Side-chain edits in a minibinder against a DUF1579 protein

Target, a DUF1579 domain-containing protein from Bacteroidota: MKRLTLTFCFAAIIFAACNNESKTPEETTKADTPAAATAEKAAEPYTMPDSATMMKNWTAYMTPGDMHKMMASWNGNWTGEITMWESPDAPPQKSVGKAVNKMIMGGRYQSATYTGNMMGMPFEGQSTLAYDNNSKQFISTWIDNMGTGMMVLKGSWDPGSKSMTLTGKMVDPISGTNRETDIREVFKIIDDKTQTMEMYCPGMDGKEFKTMEIKYTRSK

Starting binder, 67 residues: DDEEDEEFAELAEKIADRVDEAYKDVDFSDEAKESITAGIVGMYYFFYKDFGLSIDELEDILDEVFD

Structure prediction before any mutation:
Amino acid sequence: MKRLTLTFCFAAIIFAACNNESKTPEETTKADTPAAATAEKAAEPYTMPDSATMMKNWTAYMTPGDMHKMMASWNGNWTGEITMWESPDAPPQKSVGKAVNKMIMGGRYQSATYTGNMMGMPFEGQSTLAYDNNSKQFISTWIDNMGTGMMVLKGSWDPGSKSMTLTGKMVDPISGTNRETDIREVFKIIDDKTQTMEMYCPGMDGKEFKTMEIKYTRSK
Amino acid sequence: DDEEDEEFAELAEKIADRVDEAYKDVDFSDEAKESITAGIVGMYYFFYKDFGLSIDELEDILDEVFD
């Protein structure tokens, strides 16, 4: 049986495996998921800046900066060696995929396409990576042909460790409900031809474990 | 307005030069650099025409953005 990896679909499958029959009688977690800001925030007072300041702020907002230049350095073709764990104790499953990165919208966003094979069928995925010049956050989205949702992660770059940590939630595709689970992704630049990605999710005991890692090597 | 158009055209050329210099070693396509230039030129023209900023004010802001 051939196994190929789907970053988000396998993350969801791995969540189901992480809920395997190991019973934890732990129920004391706060059950609420609505991280949605409840209801309303009081409107903040706002005084509109003068025209010169308005123009400066909007120009800076729309103009690619150092983080966009860094993303552009990742343009091109990559081969991914993928390892996935269904649970902390399960043997890993390995596969290979390809990614193509390019800058779009005038150098303001990275678009990436992913291809591979899953159960004899073509897999395709697409991500968009943004860096918001005002909030100073990276924002990542992911979609693929194994789901209908969209994963949204946010985070920051650490130049000291040459890594980007992105966190968020996604709907658990296995429960049949809108149950969400936490996701932490770590990208690391090893050198100009090698990058790694690791994905972490809570197991049945509530402790994070690595559900996926990818070693990306620049291809010709 | 011929004089006004010429003054702004000189600013637009300066913007294009600053964009070419700022991204000369970045893996951006020519289309990406043109999009950056067009966005800045469009923003500057809007504030020049509709908010009445002077060319000197616009050049100061350009310098602050690309410092």

The target site comprised a helical stretch from Ser51 to Met62, the Thr63–Pro64 loop, a helical segment bearing Lys69 and Ala72, and, beyond it, Asn75 and the region from Met103 to Arg108. All structures and binding effects were computed, not measured, and may be mistaken. Each mutant was built on and compared with the reference, the best design up to that point.

(1) S35A/Y44M/L53F changed two positions in the binder's second helix and one in the following loop. The starting design could not be placed reliably on the target, so the original residues had no assignable partners. The mutant ranked lower and was discarded. Its placement was equally uncertain, leaving no contacts to explain the result.

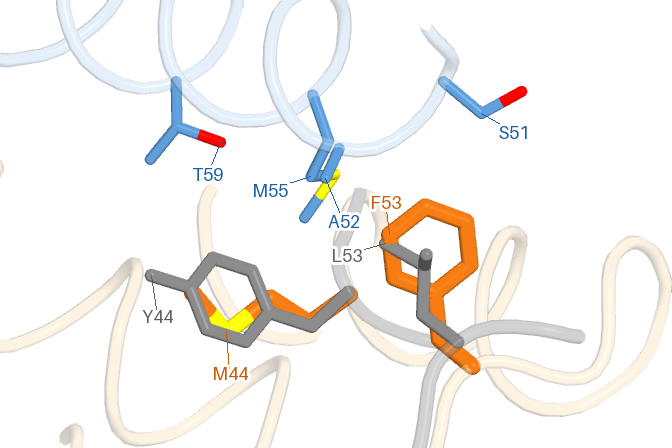
Edits L53F and Y44M near target Ser51, Ala52, Met55 and Thr59, with old side chains gray, new ones orange and target residues blue. Only one of the repeated predictions is pictured each time, with dashes for its possible hydrogen bonds; the text follows the consensus of the predictions, so the two can differ.

(2) M43V/F51H/L58M likewise replaced residues without known partners. Predicted affinity increased greatly, and this mutant became the reference. It had a defined binding mode: Val43 rested against target Trp58, Met58 against target Met55, and His51 touched and hydrogen-bonded to target Ser51. Hydrophobic pairing along the target helix probably helped, although no edit could be credited individually.

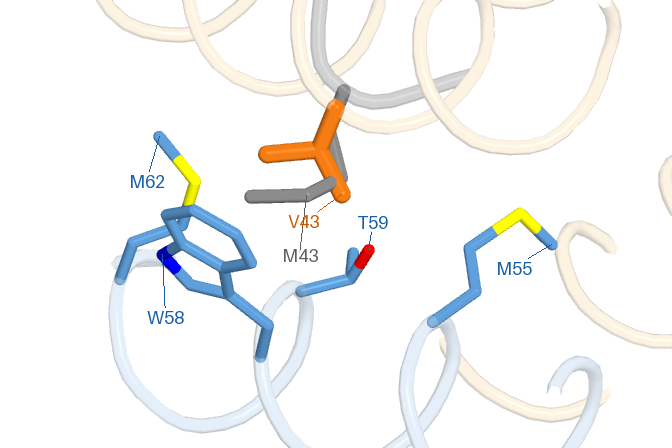
Edit M43V beside target Met55, Trp58, Thr59 and Met62.

(3) A22Y enlarged a first-helix alanine that only grazed target Lys69. Predicted affinity was essentially unchanged, and the edit was not kept. The tyrosine lay against Lys69, but binder Asp27 and Glu64 lost their close packing with target Asn75 and Lys56, respectively, perhaps cancelling the gain.

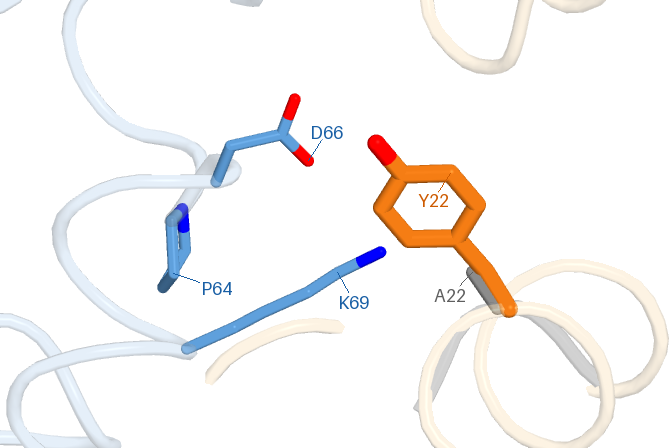
Edit A22Y near target Pro64, Asp66 and Lys69.

(4) F66L replaced a third-helix phenylalanine in marginal contact with target Thr63. The mutant came out ahead in the prediction and became the reference. Leucine was just as peripheral, but neighboring Val65 now met the target's Thr63. The smaller side chain may have let this end of the helix settle closer.

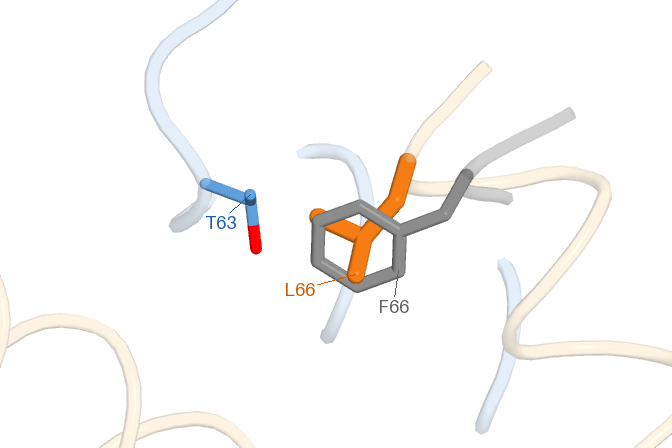
Edit F66L beside target Thr63.

(5) D27Y/A32Y/E64D altered three contacts. Loop residue Asp27 had lain against target Asn75, hydrogen-bonding through both backbone and side chain; Ala32 had touched target Gly106; and Glu64 had formed a salt bridge with target Lys56. The calculation strongly disfavored the mutant. Tyr27 shifted to target Ala72 and Ser73, while Tyr32 covered target Met103, Gly106 and Gly107 and hydrogen-bonded to Asn75 and the Met103 backbone. Asp64 kept the salt bridge. However, binder Val26 and Phe28 lost target Lys69 and Met103, suggesting that the new contacts came at the cost of displacing the loop.

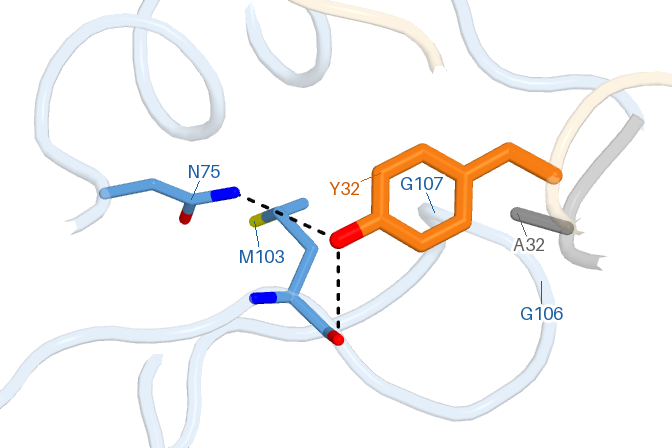
Edit A32Y among target Asn75, Met103, Gly106 and Gly107.

(6) Y23S/A32G/S35E replaced Tyr23, which lay against target Pro64 and Lys69 and hydrogen-bonded to the proline's backbone; Ala32, beside target Gly106; and Ser35, hydrogen-bonded to target Arg108. Predicted affinity decreased sharply, and the binder could no longer be placed with confidence. Losing the aromatic ring and putting flexible glycine into a helix were plausible causes, and a glutamate that might have paired with Arg108 did not compensate.

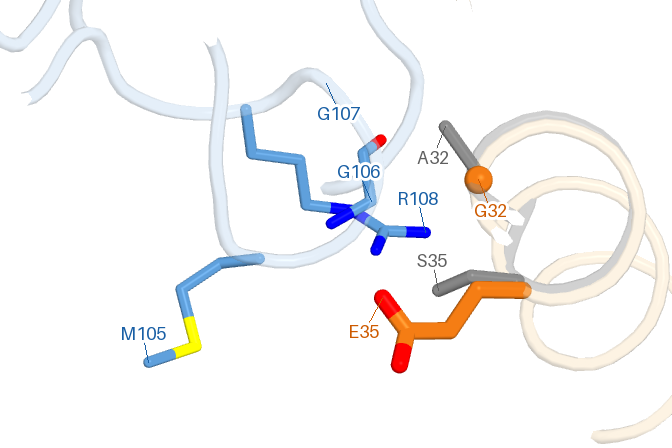
Edits S35E and A32G, laid onto the earlier design's pose, near target Met105, Gly106, Gly107 and Arg108.

(7) D27L exchanged only the aspartate bonded to target Asn75, substituting a nonpolar residue of similar shape. This mutant ranked far lower. Leu27 kept the backbone hydrogen bond and leaned on target Ser73, but the side-chain bond was gone, and binder Val43 lost target Met62. The carboxylate, able to accept a hydrogen bond from the asparagine amide, probably helped position the binder.

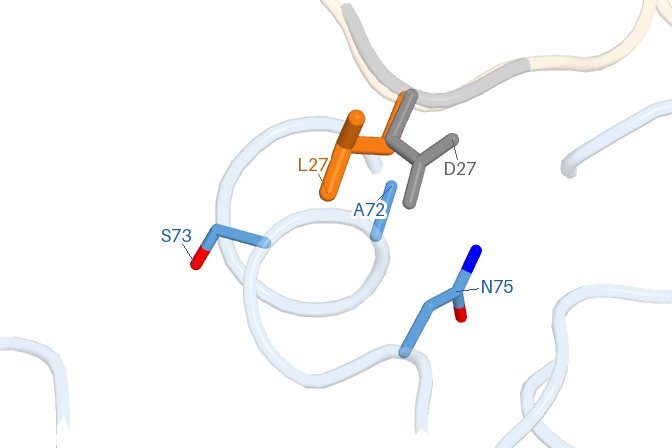
Edit D27L near target Ala72, Ser73 and Asn75.

(8) V26E/F47D/L53I changed three hydrophobic residues: Val26 had touched target Lys69, Phe47 had covered target Ser51, Met54 and Met55, and Leu53 had met target Ser51, Ala52 and Met55. The mutant came out far behind in the prediction. Glu26 touched Lys69 without forming a salt bridge, Asp47 retained only Met55, and Ile53 lost Ser51. Binder Asp27 also lost its side-chain bond to target Asn75. A carboxylate against methionine was a likely liability, though it was not tested alone.

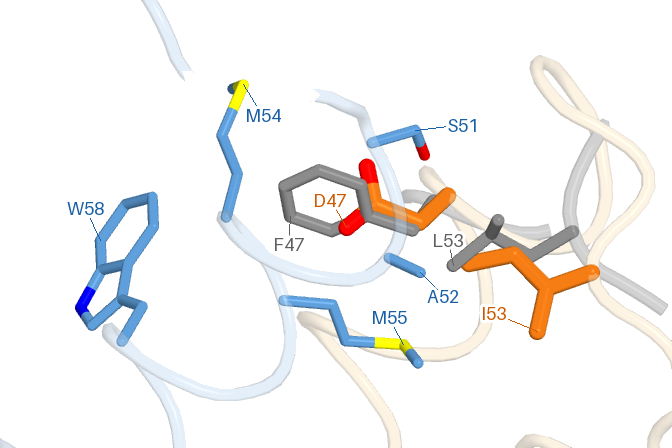
Edits F47D and L53I along target Ser51, Ala52, Met54, Met55 and Trp58.

(9) V43L lengthened the second-helix valine seated against target Trp58 and Met62. The edit was expected to reduce affinity. Leucine kept both partners and reached target Thr59, but binder Ile40 lost that same threonine. Room here seemed limited, so that added bulk displaced an existing contact.

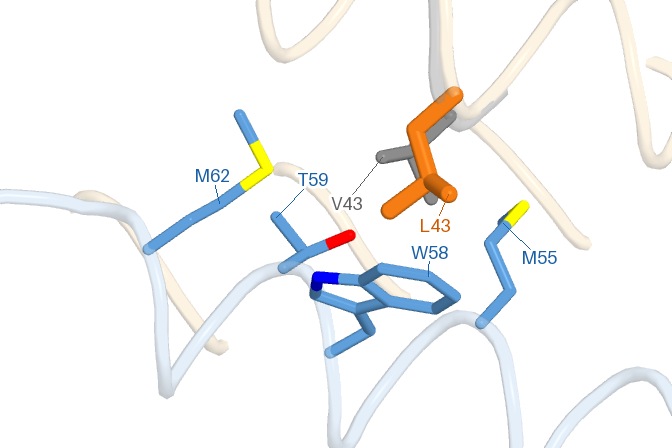
Edit V43L beside target Met55, Trp58, Thr59 and Met62.

(10) I36V/I61R/E64K involved Ile36, against target Pro64; Ile61, against target Ala52, Met55 and Lys56; and Glu64, paired with Lys56. Predicted affinity fell steeply. Val36 still met the proline, but Arg61 kept only Met55 and Lys64 had no stable partner. At the far end, binder Phe28 lost target Met103. Replacing a salt bridge with two positive charges near the target's Lys56 probably introduced repulsion.

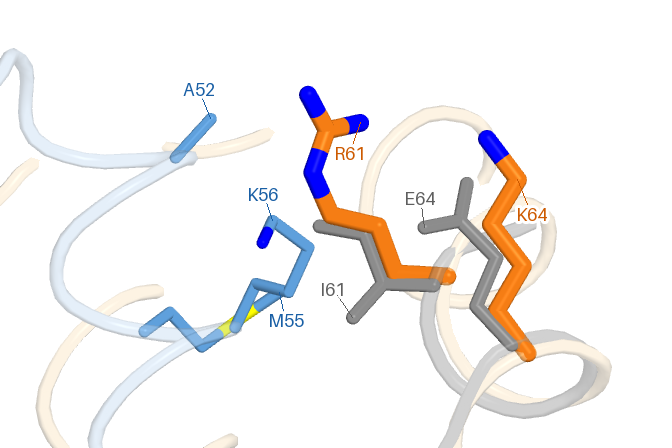
Edits I61R and E64K near target Ala52, Met55 and Lys56.

(11) D27E/M58Y/E64D changed the binder's partners for target Asn75, Met55 and Lys56, respectively. The mutant was strongly disfavored by the calculation. Tyr58 stayed on Met55 and Asp64 kept the salt bridge, but Glu27 held Asn75 only through the backbone. Binder Ile40 and Tyr44 lost target Thr59, and Ile61 lost target Ala52. Charge alone appeared insufficient at position 27, although the other edits may have shared the blame.

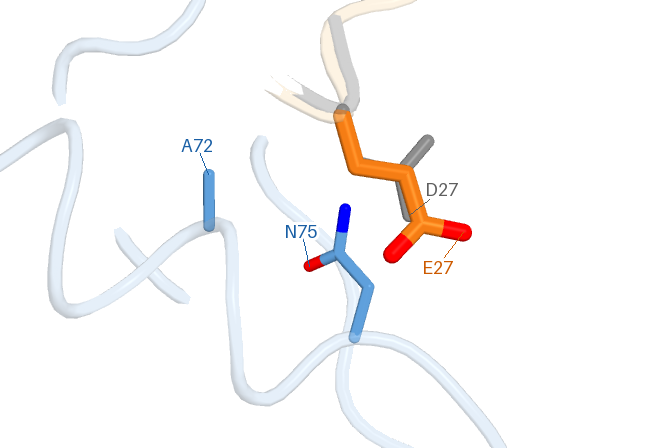
Edit D27E beside target Ala72 and Asn75.

(12) Y44M/L53V/I61T trimmed three residues around target Met55. Tyr44 had also touched target Thr59, Leu53 target Ser51 and Ala52, and Ile61 target Ala52 and Lys56. The combination was expected to enhance affinity and became the reference. All three replacements kept Met55: Met44 gave up Thr59, Val53 retained the leucine's partners, and Thr61 traded Ala52 for Thr59. Binder Glu57 gained Ala52, while His51 lost target Ser51. Smaller side chains may have fitted better around the methionine, but their separate effects were unresolved.

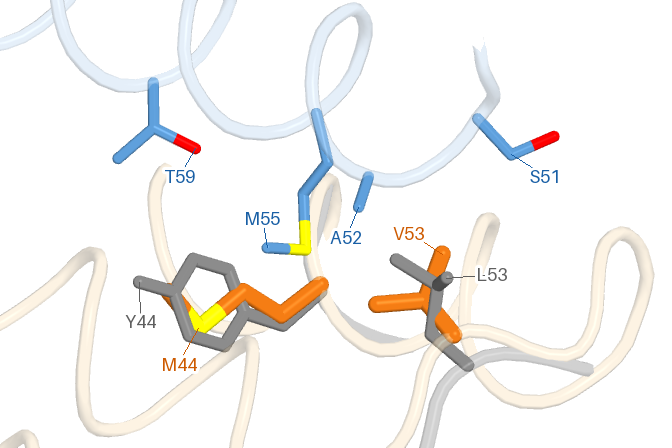
Edits L53V and Y44M around target Ser51, Ala52, Met55 and Thr59.

(13) A22Y/D27L/S54T combined edits to the alanine skimming target Lys69, the aspartate holding target Asn75, and a loop serine with no persistent partner. The mutant ranked lower. Tyr22 again lay against Lys69, Thr54 remained unengaged, and Leu27 kept only the backbone bond to Asn75. Binder His51 gained a backbone hydrogen bond to target Ser51. Given mutant 7, D27L was the likeliest cause.

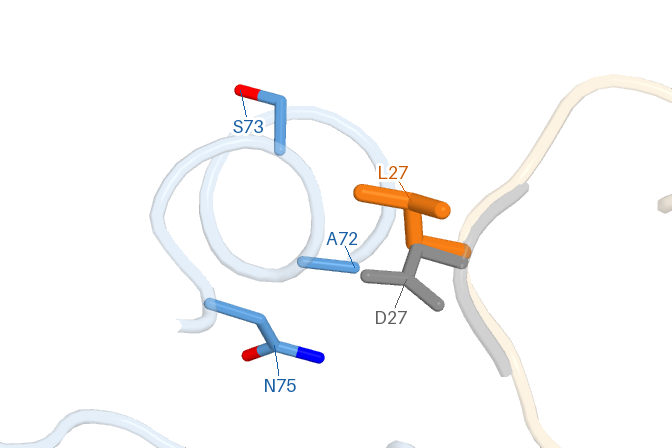
Edit D27L near target Ala72, Ser73 and Asn75.

(14) A32T/V43F/V65L enlarged Ala32, beside target Gly106; Val43, against target Trp58 and Met62; and Val65, against target Thr59, Ala60 and Thr63. Predicted affinity decreased substantially. Thr32 and Phe43 gained no partners, Leu65 lost Thr63, and binder Asp27 lost its side-chain bond to target Asn75. As with V43L, extra bulk may have pushed the surfaces apart.

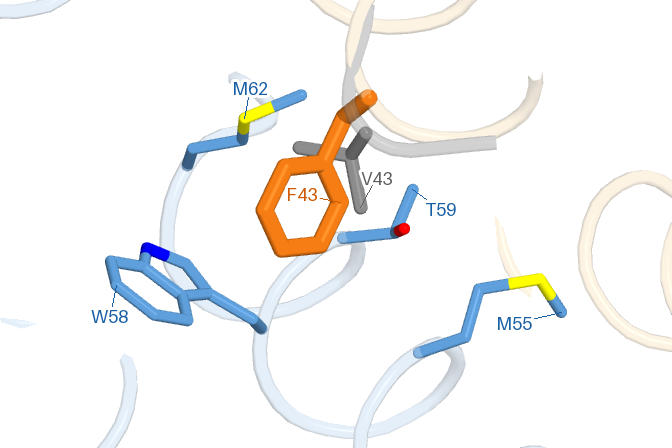
Edit V43F beside target Met55, Trp58, Thr59 and Met62.

(15) D27L was tried alone on the newer reference, where Asp27 still held target Asn75 through backbone and side chain. It came out behind in the prediction. The leucine merely brushed target Ala72 and Asn75, with neither hydrogen bond surviving, which again suggested that this site needed the aspartate's polar group.

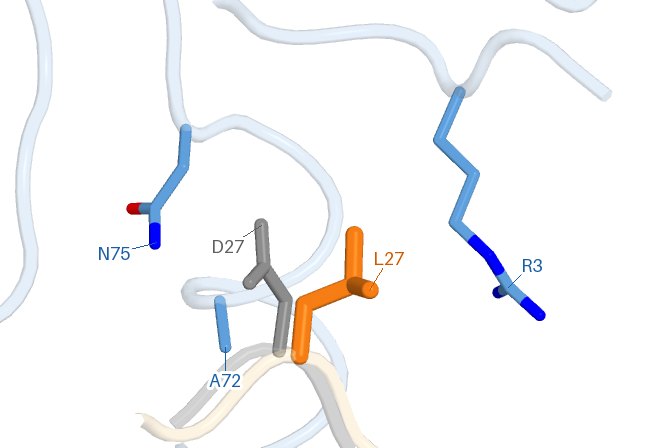
Edit D27L with target Arg3, Ala72 and Asn75.

Mutant 12 was the best design overall. It carried M43V/Y44M/F51H/L53V/L58M/I61T/F66L, ranked far higher than the start, and had a confidently predicted interface.

Final binder: DDEEDEEFAELAEKIADRVDEAYKDVDFSDEAKESITAGIVGVMYFFYKDHGVSIDEMEDTLDEVLD

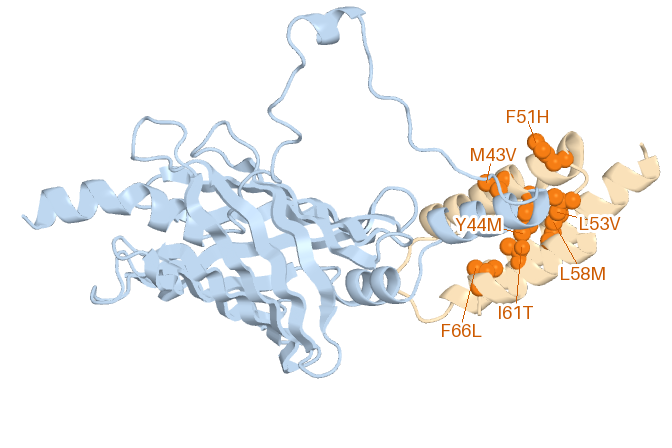
The final complex, with the target pale blue, the binder pale orange and side chains that differ from the start as orange spheres.

Overall, the predictions favored close, uncrowded packing along the target helix. Target Met55 was surrounded by binder Met44, Phe47, Val53, Met58 and Thr61, an aromatic ring among compact or flexible uncharged side chains. Target Trp58 and Met62 suited a small hydrophobic residue at binder position 43, while binder Ile40 and Val65 covered target Thr59. At position 66, leucine was preferred to phenylalanine. Further along, binder Tyr23, Phe28 and Ile36 gathered around target Pro64, Val26 met target Lys69, and small Ala32 faced target Gly106, although none of these was varied alone.

Among polar contacts, the best-supported preference was aspartate at binder position 27, facing target Asn75. The favored design also kept an acid at position 64 for target Lys56 and a serine at position 35 for target Arg108. The calculations argued against replacing Asp27 or enlarging Val43 and, less directly, against placing charge beside target Met55, putting positive residues near target Lys56, or stripping down binder Tyr23 and Ala32.